# A minibinder against a Halostagnicola thioredoxin domain

Our target is a thioredoxin domain-containing protein from Halostagnicola. The site we are looking at consists mostly of loops, with exposed backbone, some hydrophobic and aromatic side chains, and an acidic patch. Against it lies a 63-residue minibinder that presents two helices.

Here is the target: MKRREAIAGVASLGTLGSGVALWQTGVPSFGGGAKSPESDSEDEDDGPPTVQTIDAGASEAGTQVLPPEGTISVLNFFVTYCGYCKRQMGPLAEARAEIDDDVRFLSITTQTIGKTLEKDRLREWWKDYDGAWDVGHGSTYSFRQQYDVIGTPVTLVIDEAGEAVLNSDASIVGSGEIIDAVNEARDGDSA

Here is the starting binder: NIETLKIQINTLKLMILGKEYTQDEYGLGGEMNDIFMDMIHSLAKIRKRLKKELKRAEARARQ

The two are predicted to dock like this:
Amino acid sequence: MKRREAIAGVASLGTLGSGVALWQTGVPSFGGGAKSPESDSEDEDDGPPTVQTIDAGASEAGTQVLPPEGTISVLNFFVTYCGYCKRQMGPLAEARAEIDDDVRFLSITTQTIGKTLEKDRLREWWKDYDGAWDVGHGSTYSFRQQYDVIGTPVTLVIDEAGEAVLNSDASIVGSGEIIDAVNEARDGDSA
Amino acid sequence: NIETLKIQINTLKLMILGKEYTQDEYGLGGEMNDIFMDMIHSLAKIRKRLKKELKRAEARARQ
Repeated sequence: MKRREAIAGVASLGTLGSGVALWQTGVPSFGGGAKSPESDSEDEDDGPPTVQTIDAGASEAGTQVLPPEGTISVLNFFVTYCGYCKRQMGPLAEARAEIDDDVRFLSITTQTIGKTLEKDRLREWWKDYDGAWDVGHGSTYSFRQQYDVIGTPVTLVIDEAGEAVLNSDASIVGSGEIIDAVNEARDGDSA
Repeated sequence: NIETLKIQINTLKLMILGKEYTQDEYGLGGEMNDIFMDMIHSLAKIRKRLKKELKRAEARARQ
């Protein structure tokens, strides 16, 4: 109660309240205007969301479409300053070790590379937490709205049709739950 | 009711996004960061439970 009031007191310098109101009134710039990839191009408002992966251990630099087409995917949204995100890495690594390579694993930071996070710091983080799949960044706001990705960590399991079988809703999920969701996605199109 | 649940779920979404923006922009380190992340996580847990309740309410209304 009192701690909540103290935090709200700092946040209630009108910043959080104004920030919320600004979002409701359609102020678009807070959400990610700082680092639109390749923003000098014409409005390509039809293009799918993409992730720019980095070279880090088993991760290789490249561009991946969200969701990855024609495959089951395990997507993990994180930020490097989140203790729950760090704890989620173990269960993800366990699930990856038990799931065949035909399933795409991809971790995506919502931090802006070159502004709030340096690429070398992401590489160090990836190594420190035993990341053994692709990791990247990008303008993911539209994807996150579509799939209700709110907070971190979020683990999504998406089937070949693009339907989410699992959304962790900013909770840590165990490897068994991830594996079960992948199996549900494989069995089918039925659930 | 369904309308109330939708309002609460959306309000929690906005609170989570606002708290994340504040943490990312004003990045308080150490113990304060942990407190903010615990707050965000708690809000997300509540939101998750309300989303489940909404699904149940919608299923009942379809009968």

Every structure here is a computed model, and every effect on binding is predicted from those models rather than measured.

At the start, the binder's first helix rests Lys13 and Ile16 on target Ile150, while binder Glu20 and Gln23 meet target Gly151 and Tyr81. The second helix runs past target Tyr81, Cys82 and Tyr84, then offers basic side chains to target Asp148 and Asp169. Each step mutates the best binder so far, which we call the reference.

## Around target Ile150 and the neighboring loops

We begin with leucine in place of Ile16 and phenylalanine in place of Asn33. We would expect this variant to bind far more weakly than the reference. Binder Ile16 originally lies against target Ile150, and binder Asn33 hydrogen-bonds to the backbone of target Tyr81, which a phenylalanine side chain cannot do. The variant cannot be placed reliably on the target, so we have no new contacts to examine. We keep neither mutation.

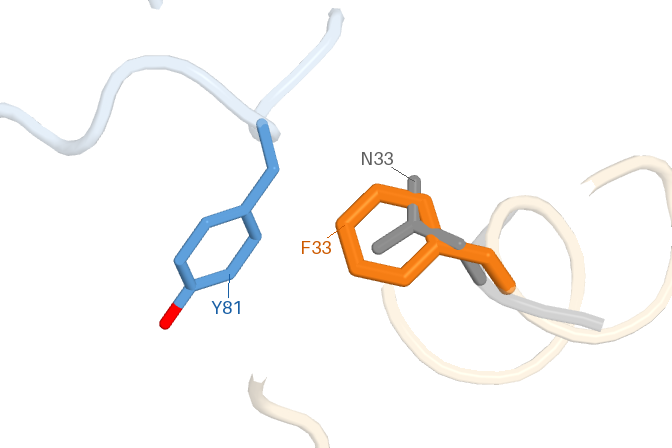
Phenylalanine in place of Asn33 is laid onto the earlier pose near target Tyr81, with the old side chain gray, the new one orange and the target blue. Here and below, any dashes link polar atoms that lie close in one sampled model; the text follows the consensus of the predictions, so the two can differ.

Next come threonine in place of Glu20 and leucine in place of Lys48. The predicted verdict: strongly destabilizing for binding. In the reference, these binder residues hydrogen-bond to the target backbone at Gly151 and Ser168, respectively. Threonine may be too short, and leucine has no polar tip, but with no trustworthy pose that remains an inference. The reference stands.

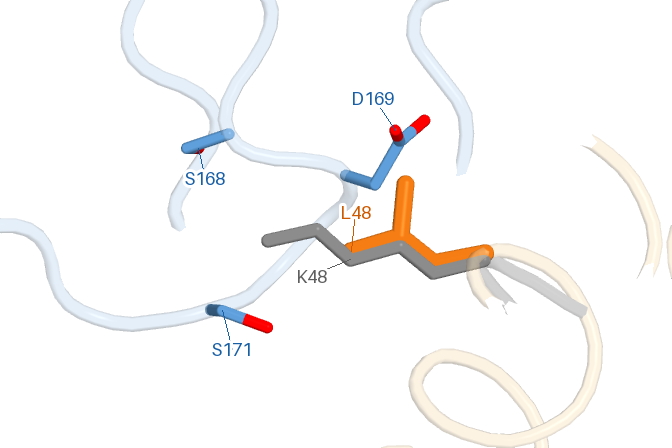
Leucine in place of Lys48 is laid onto the earlier pose beside target Ser168, Asp169 and Ser171.

Now take isoleucine in place of Lys13 and alanine in place of Tyr21. The computed effect on binding is about nil. Isoleucine leans on target Ile150 as lysine does, suggesting that a hydrocarbon surface suffices, and binder position 21 has no lasting contact either way. As the pose shifts, binder Asp24 meets target Tyr81 and binder Glu20 loses its bond to target Gly151. We leave the pair behind.

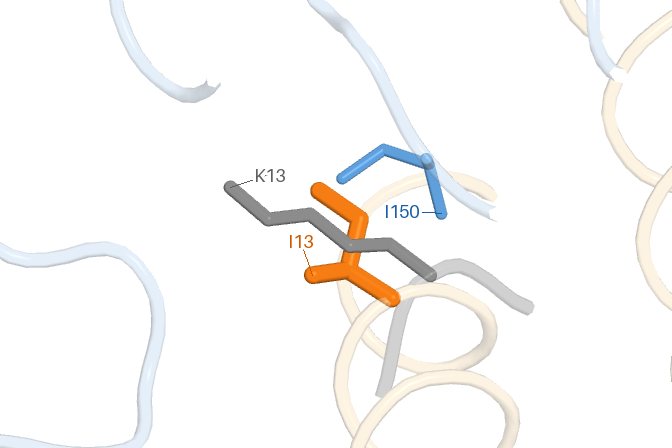
Isoleucine in place of Lys13 is shown with target Ile150.

Applied to the reference, valine in place of Leu17 is predicted to be roughly binding-neutral. The leucine has no steady partner, and valine only grazes target Ile150. Binder Asp24 and Arg47 pick up contacts with target Thr116 and Ile150, perhaps offsetting the loss of binder Glu20's backbone bond. The reference is unchanged.

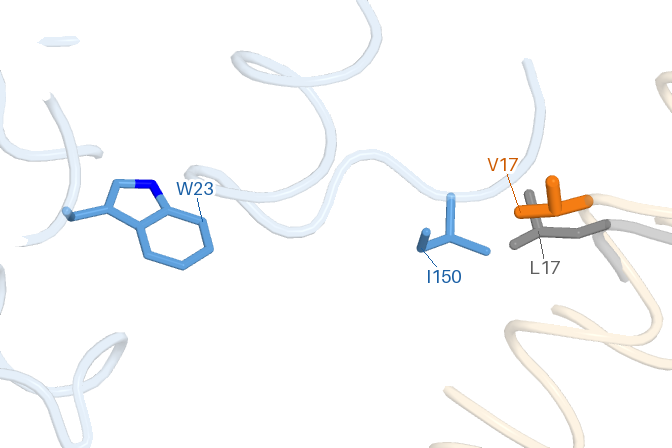
Valine in place of Leu17 is shown with target Trp23 and Ile150.

## The target stretch from Tyr81 to Tyr84

Introduced together, glutamate in place of Lys19 and threonine in place of Met37 produce essentially no net change in predicted binding. Binder position 19 stays out of contact. Methionine spans target Tyr81 and Cys82, whereas the shorter threonine reaches only Cys82. The binder moves, and its Asp24 gains hydrogen bonds to target Thr112, while its Asn33 and Asp38 lose theirs to target Tyr81 and Tyr84. It looks like an even trade, and it is not kept.

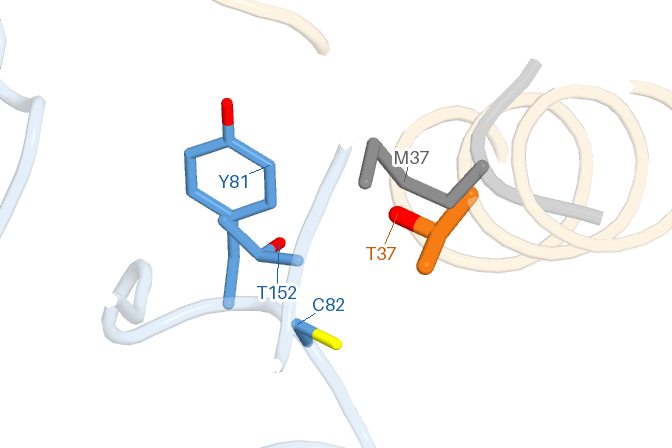
Threonine in place of Met37 is shown with target Tyr81, Cys82 and Thr152.

With glutamate in place of both Met37 and Asp38, we would expect binding about as tight as the reference's. Binder Glu37 settles along target Cys82, Gly83 and Tyr84, hydrogen-bonding to the backbone of the latter two, as suits a carboxylate. However, binder position 38 lets go of target Tyr84, and binder His41 loses its bond to target Ala170. Gains and losses may cancel, and the starting design remains our reference.

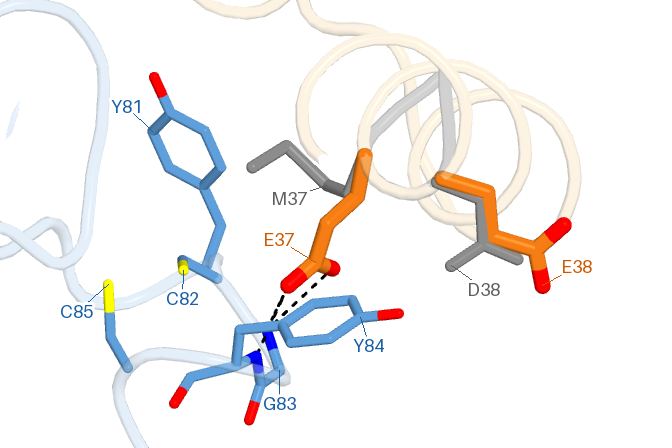
Glutamates in place of Met37 and Asp38 appear beside target Tyr81 through Cys85, with the old binder laid onto the new pose.

## The target loop from Thr112 to Thr116

The next step puts glutamate in place of Gln8 and alanine in place of Ser42. The predicted effect on binding is favorable, and this becomes the reference. Neither position holds on to the target, before or after. In the shifted pose, binder Asp24 hydrogen-bonds to target Thr112 and Thr116, while binder Asn33, Asp38 and His41 give up bonds to target Tyr81, Tyr84 and Ala170. Alanine may steady the helix, but we cannot credit either mutation separately.

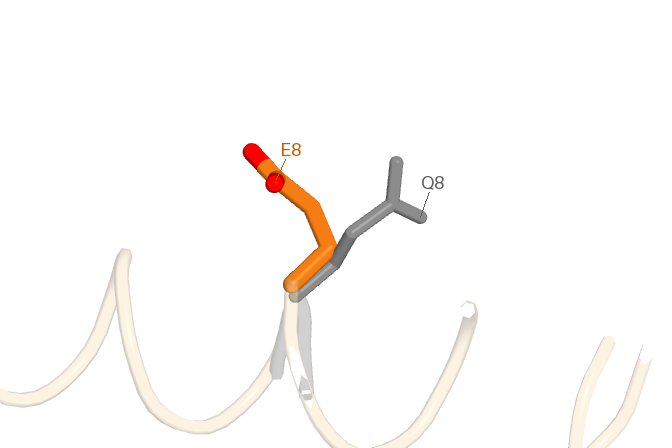
Glutamate in place of Gln8 is shown with the old binder laid onto the new pose and no target residue near enough to draw.

Applied to this new reference, threonine in place of Glu25 is predicted to disfavor binding. The glutamate forms a salt bridge with target Lys115, while threonine, short and uncharged, finds no partner. Binder Asn33 regains its bond to target Tyr81, but binder Asp24 loses its bonds to target Thr112. The charge pair plausibly helps hold this region together, and Glu25 stays.

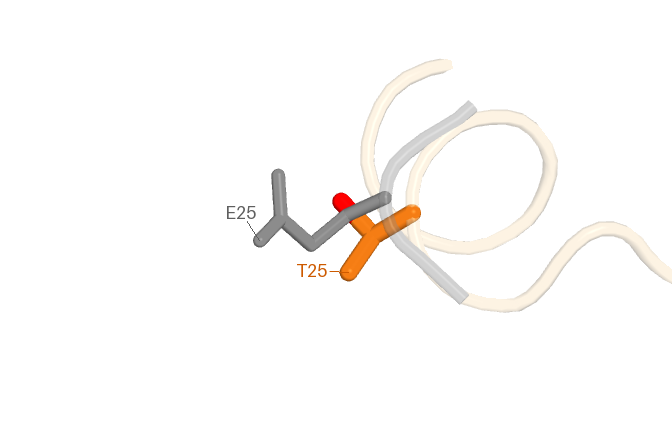
Threonine in place of Glu25 is shown with the old binder laid onto the new pose and no target residue in drawing range.

## Target Tyr81 and the acidic patch

Histidine in place of Asn33, with arginine in place of Lys51, produces a large loss in predicted binding. Histidine sits against target Tyr81 as asparagine does, and arginine preserves the salt bridges to target Asp148 and Asp169. The pose moves, but the contacts do not explain the loss. Both mutations are dropped.

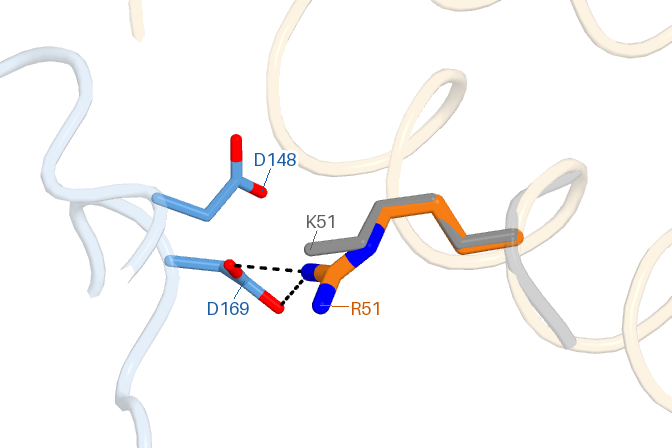
Arginine in place of Lys51 appears with target Asp148 and Asp169, the old binder laid onto the new pose.

Now pair leucine in place of Asn33 with that same arginine in place of Lys51. We would expect weaker binding than the reference, which therefore stays. Both positions keep their partners. The first helix gains contacts with target Tyr141, Gln145 and Asp148, but binder Gln23 leaves target Tyr81 and binder Asp24 loses its bonds to target Thr112. Alongside this arginine, leucine seems less costly than histidine, though the arginine's own effect is unknown.

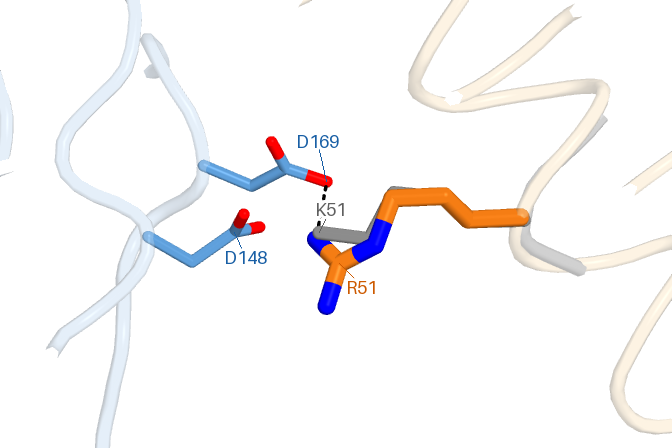
Arginine in place of Lys51 is shown in this variant beside target Asp148 and Asp169, the old binder laid onto the new pose.

## Along the binder's helices

Consider phenylalanine in place of Leu43. The predicted verdict: stabilizing for binding, so we carry it forward. Neither side chain makes lasting contact with the target. The larger ring might alter how the helices sit together, and the pose does shift, but the contacts offer no explanation.

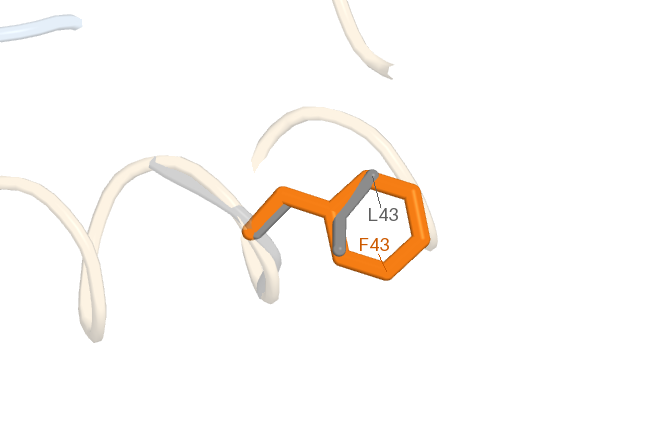
Phenylalanine in place of Leu43 is shown with the old binder laid onto the new pose and no target residue close enough to draw.

For leucine in place of Ile16, this time alone, the computed effect on binding is strongly unfavorable. Leucine still touches target Ile150, but the binder shifts and its Asp24 comes away from target Thr112. New contacts, including salt bridges from binder Lys13 and Glu20 to target Asp148 and Arg144, evidently do not compensate. Isoleucine's branching may set how this helix sits, which would also fit our first step. We keep Ile16.

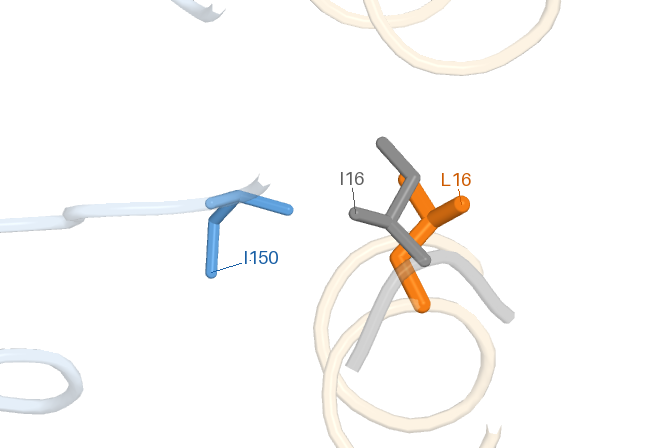
Leucine in place of Ile16 appears with target Ile150, the old binder laid onto the new pose.

Applied to the reference, glycine in place of Gln23 is predicted to disfavor binding heavily. Glutamine lies against target Tyr81, whereas glycine has no side chain to offer and may loosen the helix. Binder Glu20, Asn33 and Asp38 recover some starting contacts, but binder Asp24 again parts from target Thr112. Gln23 stays.

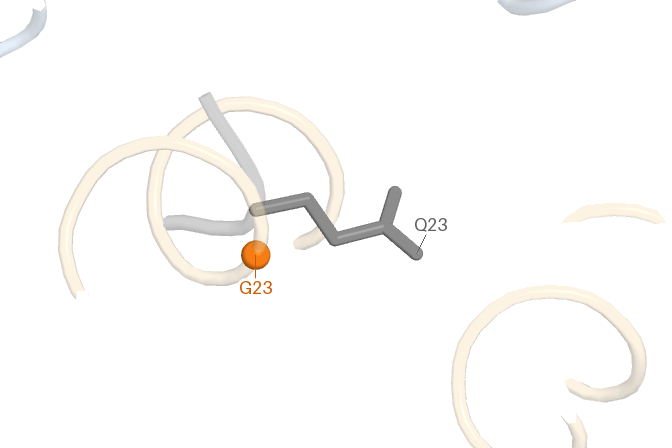
Glycine in place of Gln23 is shown with the old binder laid onto the new pose and no target residue near enough to include.

Introduced into the reference, proline in place of Gly30 and arginine in place of Lys45 produce a gain in predicted binding, and both are kept. Neither position engages the target steadily in either design, so direct contacts cannot account for it. Proline might stiffen the start of the second helix, or arginine might favor its helical shape, but this step does not separate them.

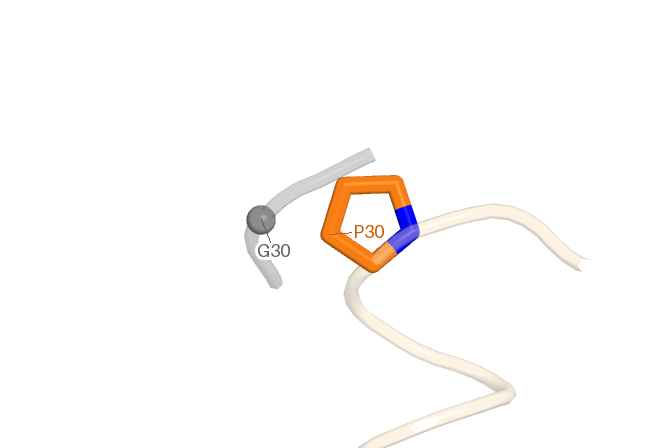
Proline in place of Gly30 is shown with no target residue close enough to draw.

With asparagine in place of Leu14 and isoleucine in place of Thr22, we would expect binding about as tight as before. Asparagine rests on target Gln24, which leucine only brushes, and isoleucine adds a faint touch on target Trp23. Binder Phe43 reaches target Leu13, while binder Lys48 loses a hydrogen bond to target Ser171. The extra contact seems to buy little overall, and the reference stands.

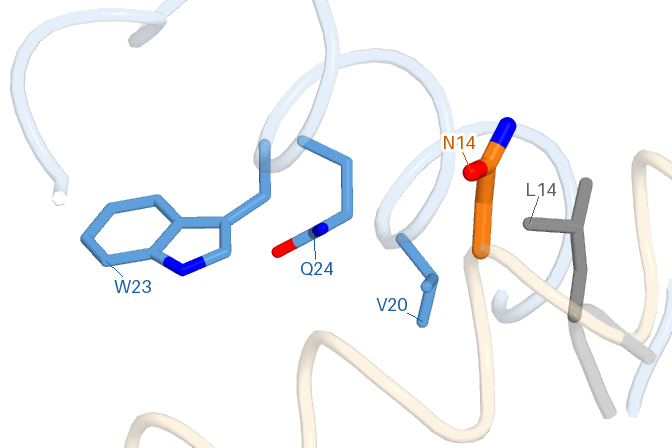
Asparagine in place of Leu14 is shown with target Val20, Trp23 and Gln24.

## Around target Asp148 and Asp169

Now we have arginine in place of Thr22 and histidine in place of Lys51. The predicted verdict: destabilizing for binding. Binder position 22 has no steady partner in either form. Histidine, shorter than lysine and mostly uncharged, loses the salt bridges to target Asp148 and Asp169. That is the likelier cause, although the mutations come together. Neither is kept.

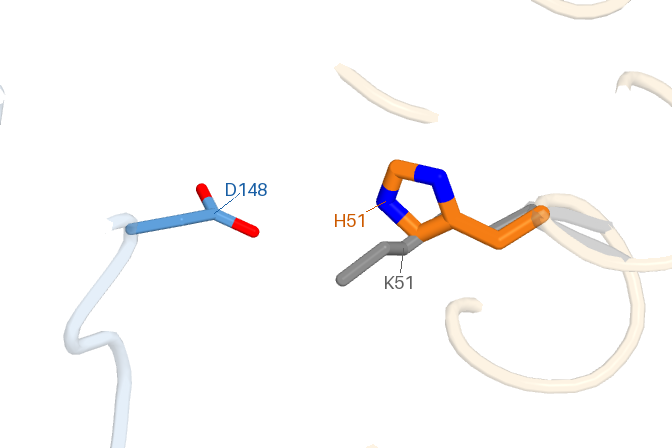
Histidine in place of Lys51 appears with target Asp148, the old binder laid onto the new pose.

For arginine in place of Ala44, the computed effect on binding is strongly unfavorable. Alanine just skims target Asp169 and Ala170. Arginine presses against both and against target Ile150, hydrogen-bonds to the backbone there, and forms a salt bridge with Asp169. Yet the binder shifts, and its Asp24 loses target Thr112 while gaining a bond through its own backbone to target Thr116. The added bulk may lever the binder out of position, so alanine stays.

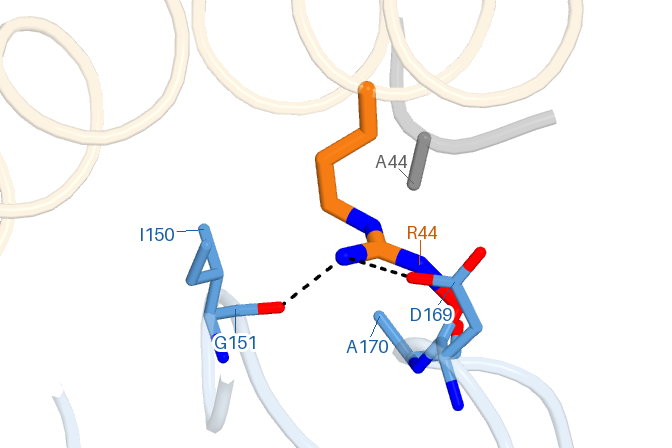
Arginine in place of Ala44 is shown with target Ile150, Gly151, Asp169 and Ala170.

## The interface as a whole

The best design carries glutamate in place of Gln8, proline in place of Gly30, alanine in place of Ser42, phenylalanine in place of Leu43 and arginine in place of Lys45. It is predicted to bind far better than the start, with a confidently modelled interface.

Here is its sequence: NIETLKIEINTLKLMILGKEYTQDEYGLGPEMNDIFMDMIHAFARIRKRLKKELKRAEARARQ

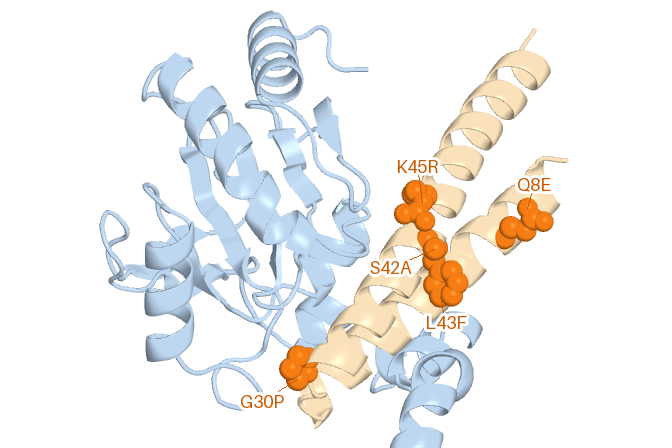
The final complex shows the target in pale blue and the binder in pale orange, with side chains that differ from the start as orange spheres.

So what does this target want? On the binder's first helix, the predictions favor Ile16 against target Ile150, with either lysine or isoleucine at position 13. They favor binder Gln23 on target Tyr81 and an acidic residue at binder position 25 facing target Lys115. Between them, binder Asp24 hydrogen-bonds to target Thr112. Many variants predicted to be weaker lose that grip, though gaining it does not guarantee improvement.

On the second helix, the favored design lays Asn33, Met37 and His41 across target Tyr81, Cys82 and Tyr84. Its long, positive Arg47, Lys48 and Lys51 face target Asp148 and Asp169, and its position 44 stays small.

The predictions argue against leucine at binder position 16, glycine at 23, threonine at 25 and arginine at 44. They also suggest caution at 33 and 51, although those change only in pairs. Every retained mutation lies at a position without steady target contact, so what the predictions favor is preserving the contact side chains while adjusting the helices that present them.